# Mutations in an antibody Fv directed at a Streptomyces GATA-type domain-containing protein

The target was a GATA-type domain-containing protein from Streptomyces: MADDPAAPDARPVQIPARIHAVGPGWRGLLERLHEQIRAAFRGYRLLDLKEKLSGLRVYVEGPPGSGDRLRSLIAPAEEEAERTCEFCGAPGRIRTRDNWPGGWRKTVCDTCHSNWSTRRIMIVCGVVRGRG

The starting Fv, numbered sequentially along each chain, was: VH: QVQLQQSGPRLVRPSQTLSLTCAISGDSVTNSDMDWSWIRQSPSRGLEWLGRTTYFVQWINDYAVSVKSRITVNPDTSRNQFTLQLNSVTPEDTALYYCARLDDESFAFDIWGQGTLVTVSS VL: QSALTQPASVSGSPGQSITISCTGTSSNIGFFDYVSWYQQHPDKAPKVLLYEVSKRASGVSSRFSGSKSGNTASLTISGLQAEDQADYHCSSNAFGRKVVFGGGTKLTVL

A model of the two together, with the target as the first chain:
Amino acid sequence: MADDPAAPDARPVQIPARIHAVGPGWRGLLERLHEQIRAAFRGYRLLDLKEKLSGLRVYVEGPPGSGDRLRSLIAPAEEEAERTCEFCGAPGRIRTRDNWPGGWRKTVCDTCHSNWSTRRIMIVCGVVRGRG
Amino acid sequence: QVQLQQSGPRLVRPSQTLSLTCAISGDSVTNSDMDWSWIRQSPSRGLEWLGRTTYFVQWINDYAVSVKSRITVNPDTSRNQFTLQLNSVTPEDTALYYCARLDDESFAFDIWGQGTLVTVSS
Amino acid sequence: QSALTQPASVSGSPGQSITISCTGTSSNIGFFDYVSWYQQHPDKAPKVLLYEVSKRASGVSSRFSGSKSGNTASLTISGLQAEDQADYHCSSNAFGRKVVFGGGTKLTVL
Repeated sequence: MADDPAAPDARPVQIPARIHAVGPGWRGLLERLHEQIRAAFRGYRLLDLKEKLSGLRVYVEGPPGSGDRLRSLIAPAEEEAERTCEFCGAPGRIRTRDNWPGGWRKTVCDTCHSNWSTRRIMIVCGVVRGRG
Repeated sequence: QVQLQQSGPRLVRPSQTLSLTCAISGDSVTNSDMDWSWIRQSPSRGLEWLGRTTYFVQWINDYAVSVKSRITVNPDTSRNQFTLQLNSVTPEDTALYYCARLDDESFAFDIWGQGTLVTVSS
Repeated sequence: QSALTQPASVSGSPGQSITISCTGTSSNIGFFDYVSWYQQHPDKAPKVLLYEVSKRASGVSSRFSGSKSGNTASLTISGLQAEDQADYHCSSNAFGRKVVFGGGTKLTVL
């Protein structure tokens, strides 16, 4: 199995493959979540990983009957993200970008909120970019 | 204009399942900017959020801790509606039940159904 | 028990201002800026008045205003009118995108 280069990738897509779908401030909590899920369901499959309206959204599939246990692992990580700056990982809270029509929201610390509101930083493919 | 129309039985016996339906017009149950919630009201408890369903890639359900073991909220895309199922009811579940739309950006319930008074008695 | 504490009743005379409090914890009102207020007349569904602490819903009179400090949010109604007699409910989000409500306040206009 491991030595068959012509076979489709037998390993399911998991959190590390998509960790760049969100800001680097959430990498630590997502790495911990991945190890927790793998400890319970080694072959779980990631259905989606993204930020939506300032919140972390993690969807996975495991064996039949695993849903409640998976949710019990995922919900605390999503709740931790609600107080973790998506840019840098410092303590943060859900904030609206100042002076932006449409009311974009992110979970940010005070420093990153200021830089984000003035468009000096953004998240691009999981990396914080400065405005040049 | 968006409207929510409720239906379902008004009397349920203890230990049975309470089942209510909320039909949506003017919006779609798959609108990912909205959560579709059930809220109940009683004189002793006031308003109590019970749970919601939201479409995002797939259906996401979130439930209040107090009812989590007994509740299911199910969307029905073909009829553009969502249902509440509350299992193993007791007289303490007697309440006026509302469905409501939550705007996910403001966390405000901007559209409410008309309410259905459900009595649980033997 | 409701997660947010409101006074059971408040009264005022026409033309006066009144304030209804809504006290939560550092895990809801004290942490998030998503406090909403709802007006409910007898035999009617609640209607949103304010959201995001202080923003008025469409069509709501500027007599209704909101604020918060620490763990306590406040609804202020100025220039009381007879039709303001109703029940008033506050809500907040909580961690895990849950929603919590206050116990409600009956406003009587004397």

All structures and binding effects were predicted by computation, and none was measured.

## Trial 1: F to Y at VH position 56, Y to F at VL position 34

VH F56 packed against target K50 and Y59, and VL Y34 against target R105. Carrying both mutations, the Fv was predicted to bind more strongly than the start, and it became the baseline. VH Y56 kept its packing and added a hydrogen bond to K50. VL F34 now also reached target I94, and VL F95 reached target E79. Neither mutation could be credited alone.

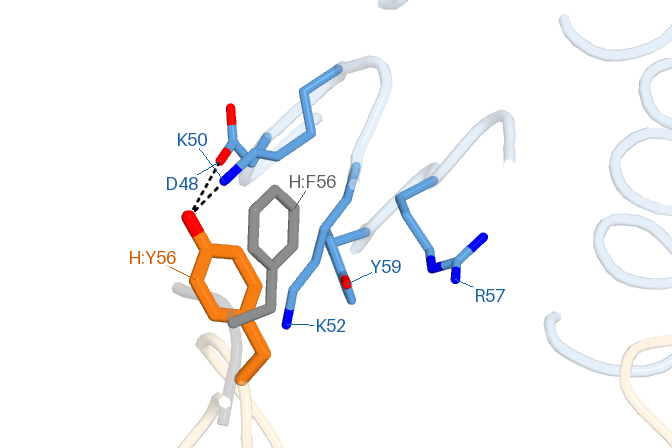
F (gray) to Y (orange) at VH position 56, with target residues including K50 and Y59 in blue. The close-ups each come from a single predicted structure, whose polar contacts are dashed; a bond that most other predictions lack is treated as absent in the text.

## Trial 2: F to N at VL position 32

VL F32 rested on target I94. The asparagine variant was assessed as probably a much worse binder than the baseline. No reliable binding arrangement emerged, perhaps because a small amide could not replace the ring against a hydrophobic side chain.

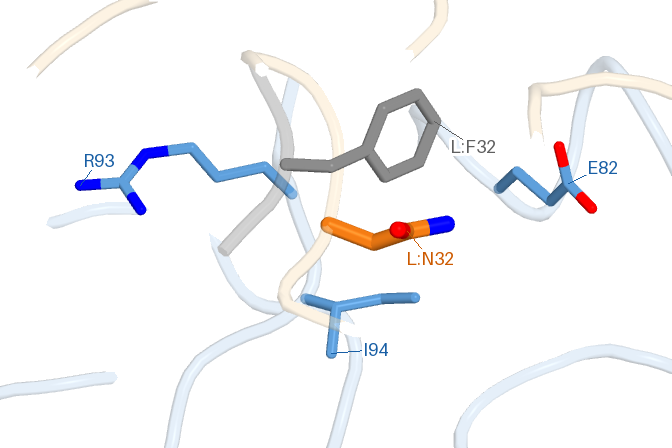
F to N at VL position 32, with target E82, R93 and I94.

## Trial 3: F to R at VL position 95

VL F95 lay across the helical target residues E79, E82 and R83. Modelling of arginine indicated severely impaired binding. The Fv could not be placed with confidence, suggesting that this surface suited a ring better than a positive charge, despite its glutamates.

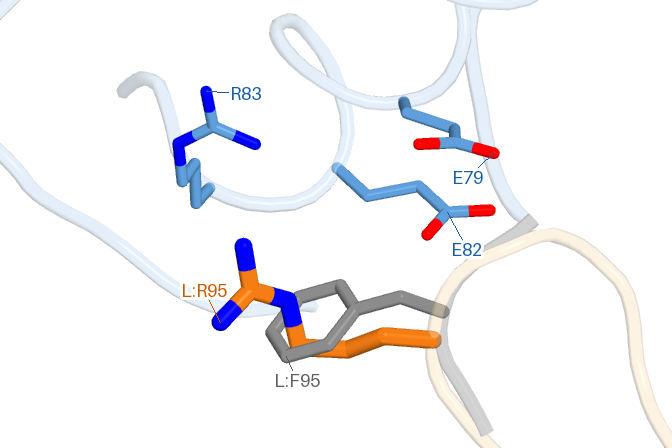
F to R at VL position 95, with target E79, E82 and R83.

## Trial 4: N to E at VH position 61

VH N61 only grazed target R71. With glutamate there, the Fv was predicted to bind more weakly than the baseline. The acid formed no lasting target contact, and the contacts did not explain the decline.

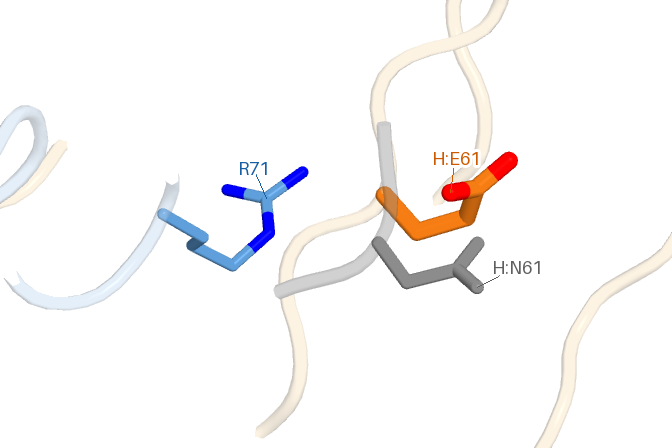
N to E at VH position 61, with target R71.

## Trial 5: D to W at VL position 33

VL D33 formed a salt bridge with target R93. The prediction marked the tryptophan variant as a far worse binder. Its placement was uncertain, plausibly because the mutation removed a charge pair and added considerable bulk.

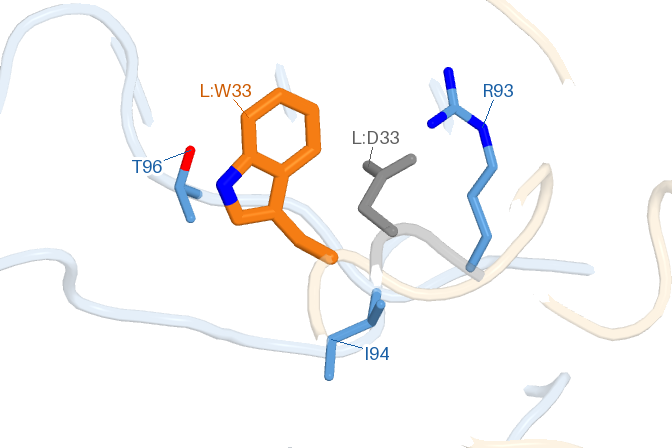
D to W at VL position 33, with target R93, I94 and T96.

## Trial 6: F to Y at VL position 31

VL F31 packed against target R83 and R93, with a backbone hydrogen bond to the latter. Computed binding was greatly impaired by tyrosine. No dependable complex was obtained, so the site may have lacked room or a partner for the added hydroxyl.

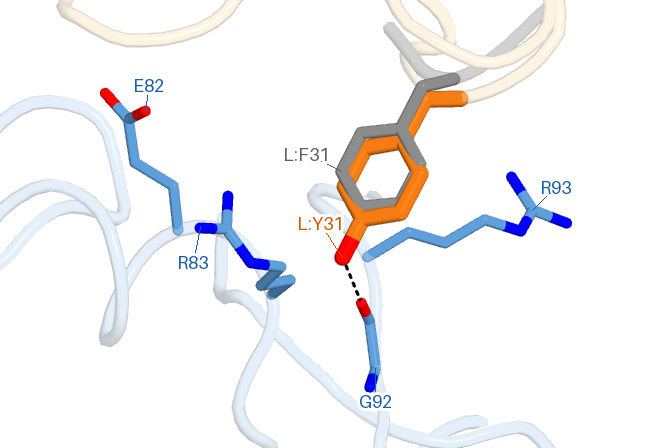
F to Y at VL position 31, with target R83, G92 and R93.

## Trial 7: F to L at VL position 31, F to E at VL position 34

VL F31 contacted target R83 and R93, while VL F34 lay against target I94 and R105. Carrying leucine and glutamate, the Fv was expected to bind far more weakly than the baseline. Its orientation was unresolved. Lost aromatic packing was a possible cause, although the two effects could not be separated.

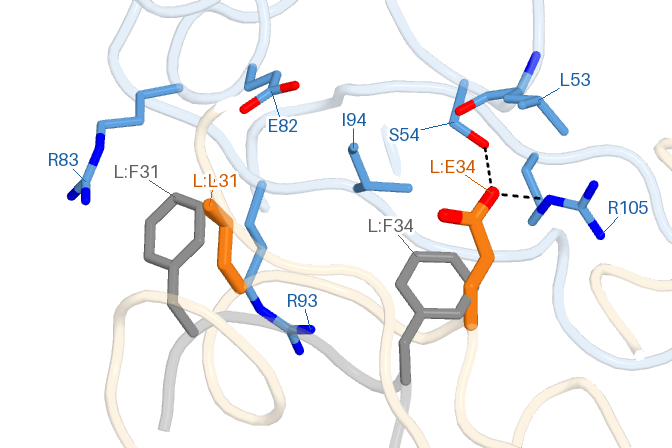
F to L at VL position 31 and F to E at VL position 34, with target R83, R93, I94 and R105.

## Trial 8: E to S at VH position 105, R to Q at VL position 97

VH E105 touched target L53 and made a backbone hydrogen bond to target R105. VL R97 lay against the like-charged target R57 and made a backbone hydrogen bond to target E82. The double mutant was predicted to be a much poorer binder. Without a trustworthy structure, neither mutation could be singled out.

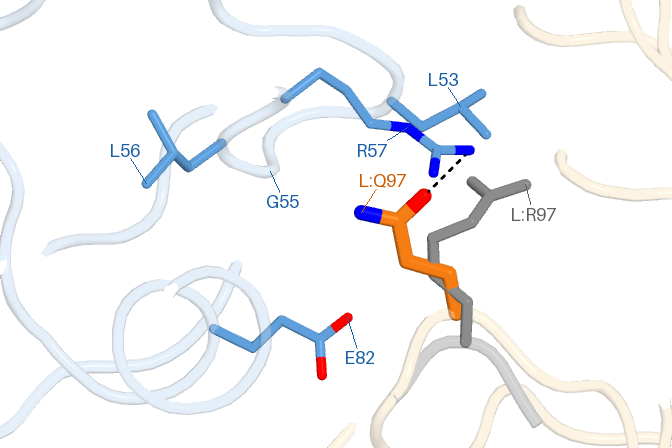
R to Q at VL position 97, with target R57 and E82.

## Trial 9: V to W at VH position 57, F to D at VL position 31

VH V57 packed against target L47, and VL F31 against target R83 and R93. The model reported sharply impaired binding for the paired mutations. No convincing complex emerged, which could have reflected crowding by tryptophan, loss of the VL ring, or both.

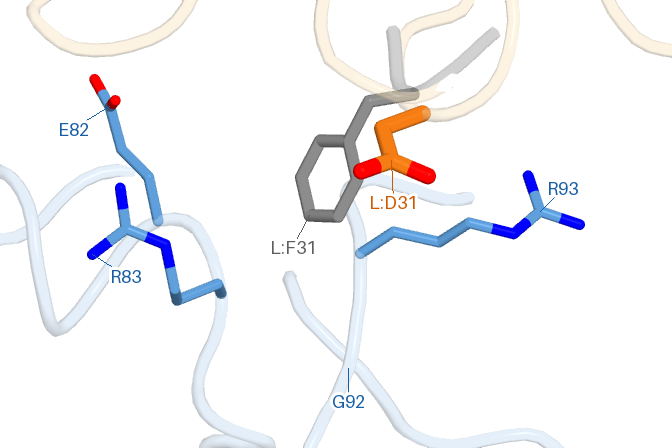
F to D at VL position 31, with target R83 and R93.

## Trial 10: F to D at VL position 31

This trial replaced only the ring lying against target R83 and R93. Carrying aspartate, the Fv was predicted to be a far weaker binder than the baseline. It again lacked a reliable placement, suggesting that an opposite charge could not substitute for aromatic packing on these arginines.

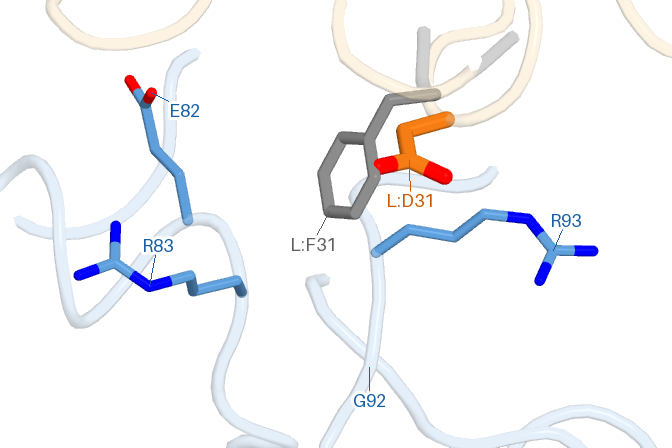
F to D at VL position 31, with target E82, R83, G92 and R93.

## Trial 11: Y to D at VH position 56

VH Y56 hydrogen-bonded to target K50 and packed against it and target Y59. The aspartate variant was assessed as probably a far better binder and became the baseline. VH D56 formed salt bridges with target K50 and K52, and both touched and hydrogen-bonded to Y59. Pairing a compact acid with neighbouring lysines likely explained the gain, which came although VL F34 lost contact with target I94.

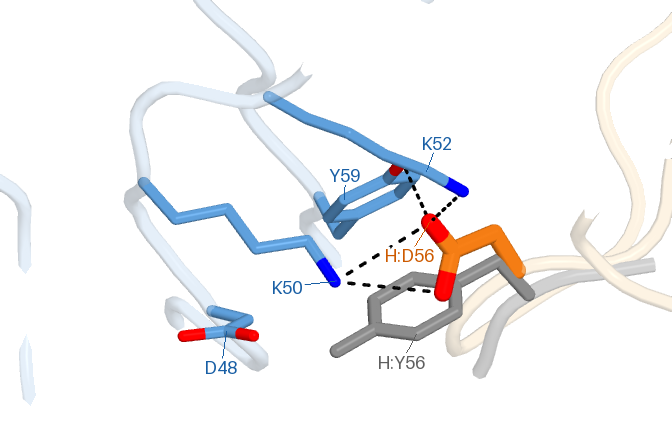
Y to D at VH position 56, with target K50, K52 and Y59.

## Trial 12: N to D at VH position 61

VH N61 still made only marginal contact with target R71. Modelled binding was essentially unaltered by aspartate, and the baseline was retained. VH D61 found no steady partner, and VH D62 lost its salt bridge to R71. Thus neither acid tried at position 61 engaged the arginine.

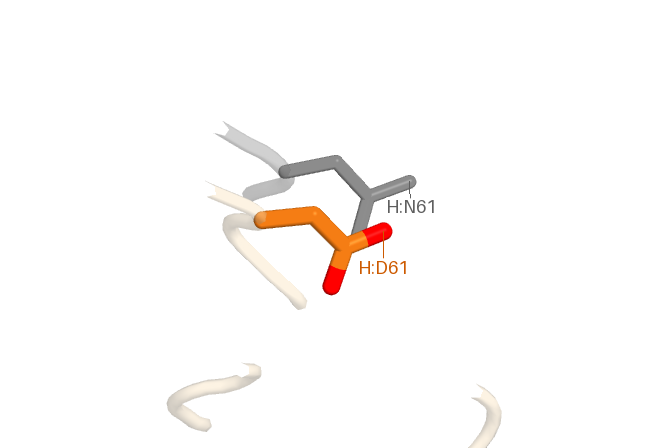
N to D at VH position 61, with no target residue near enough to draw.

## Trial 13: R to G at VL position 97

VL R97 sat near the positive charge of target R57. With glycine, the Fv was expected to bind far more weakly than the baseline. VL G97 merely brushed target E82, VH D62 lost its bridge to target R71, and VH D104 left target L53. The arginine may have supported the wider interface, or glycine may have loosened the loop.

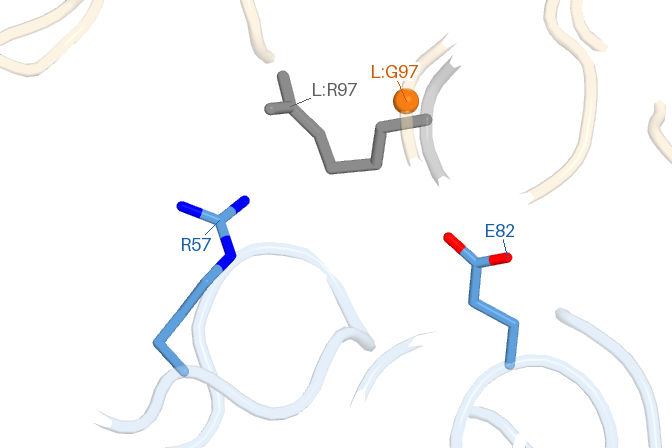
R to G at VL position 97, with target R57 and E82.

## Trial 14: V to L at VH position 57

VH V57 now nestled against target L47, D48 and Y59. The prediction classed the leucine variant as a worse binder. Of those contacts it kept only D48, and VH I60 lost its packing against target R71. The longer side chain apparently fitted less well.

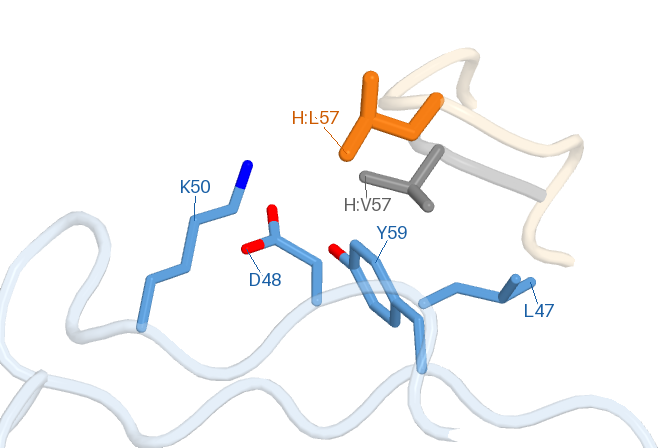
V to L at VH position 57, with target L47, D48 and Y59.

## Trial 15: E to V at VH position 105

VH E105 rested against target L53. The model indicated about the same binding with valine, so the baseline stood. Valine kept that contact and made a backbone hydrogen bond to target R105. VH D104 lost contact with L53, and VL K55 no longer lay near the like charge of R105. The glutamate's charge therefore seemed dispensable.

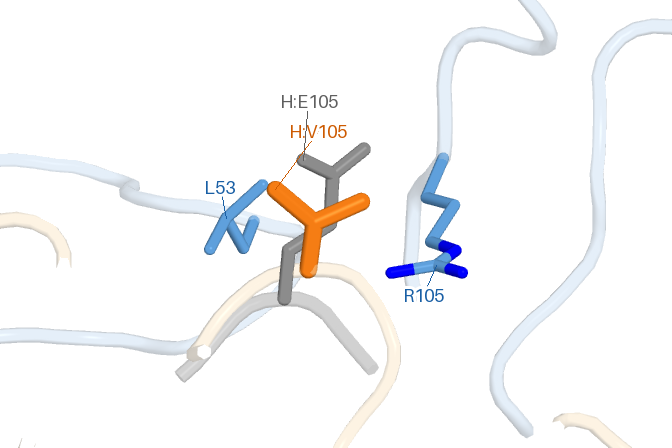
E to V at VH position 105, with target L53 and R105.

## Trial 16: N to R at VL position 93

VL N93 had no persistent target contact. Carrying arginine, the Fv was predicted to bind more strongly, and it became the baseline. VL R93 formed a salt bridge with target E82, which VL F32 now also touched. The long, positive side chain probably helped by reaching an acid that asparagine could not.

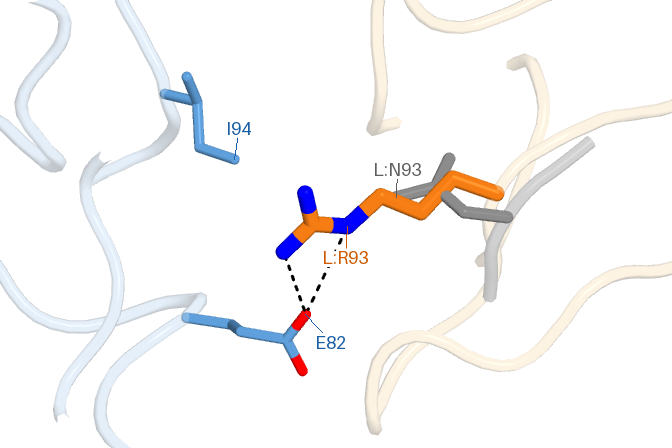
N to R at VL position 93, with target E82 and I94.

## Trial 17: F to Y at VL position 95

VL F95 packed against target E79, E82 and R83. Tyrosine was predicted to be a roughly neutral change and was not carried forward. It kept E79 and R83 but lost E82, suggesting that either ring supplied enough packing.

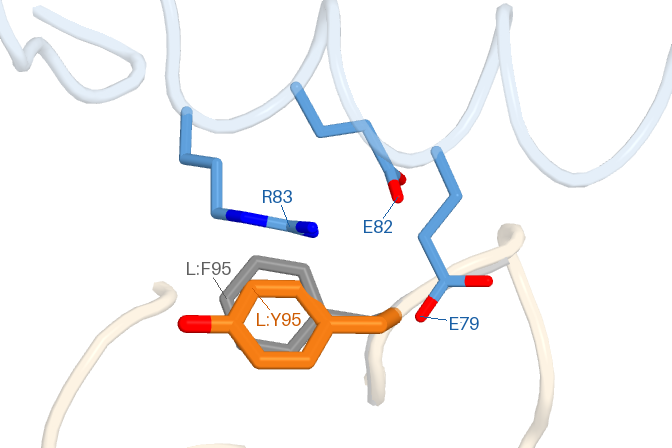
F to Y at VL position 95, with target E79, E82 and R83.

## The final design and the target's predicted preferences

The best design came from trial 16 and was predicted to bind far better than the start. It combined F to D at VH position 56, Y to F at VL position 34 and N to R at VL position 93: VH: QVQLQQSGPRLVRPSQTLSLTCAISGDSVTNSDMDWSWIRQSPSRGLEWLGRTTYDVQWINDYAVSVKSRITVNPDTSRNQFTLQLNSVTPEDTALYYCARLDDESFAFDIWGQGTLVTVSS VL: QSALTQPASVSGSPGQSITISCTGTSSNIGFFDFVSWYQQHPDKAPKVLLYEVSKRASGVSSRFSGSKSGNTASLTISGLQAEDQADYHCSSRAFGRKVVFGGGTKLTVL

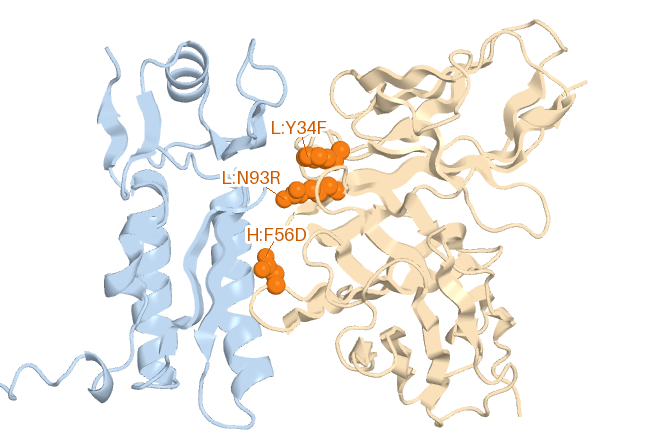
The final complex, with the target pale blue, the Fv pale orange and side chains differing from the start as orange spheres.

The predictions favored complementary charges at two sites: aspartate at VH 56, facing target K50, K52 and Y59, and arginine at VL 93, facing target E82. They also supported keeping VL D33, although only tryptophan was compared with it.

Aromatic packing appeared to carry much of the VL interface. The predictions favored phenylalanine at VL 31 against target R83 and R93, phenylalanine at VL 32 against target I94, and either phenylalanine or tyrosine at VL 95 against the target helix. VL F34 lay against target R105, but its contribution was never isolated. On VH, position 57 preferred valine to leucine, while position 105 accepted glutamate or valine against target L53.

The changes to avoid were tyrosine or aspartate at VL 31, asparagine at VL 32, arginine at VL 95 and glycine at VL 97, despite the apparent charge conflict that glycine removed. Acids at VH 61, which found no steady partner, brought no predicted benefit.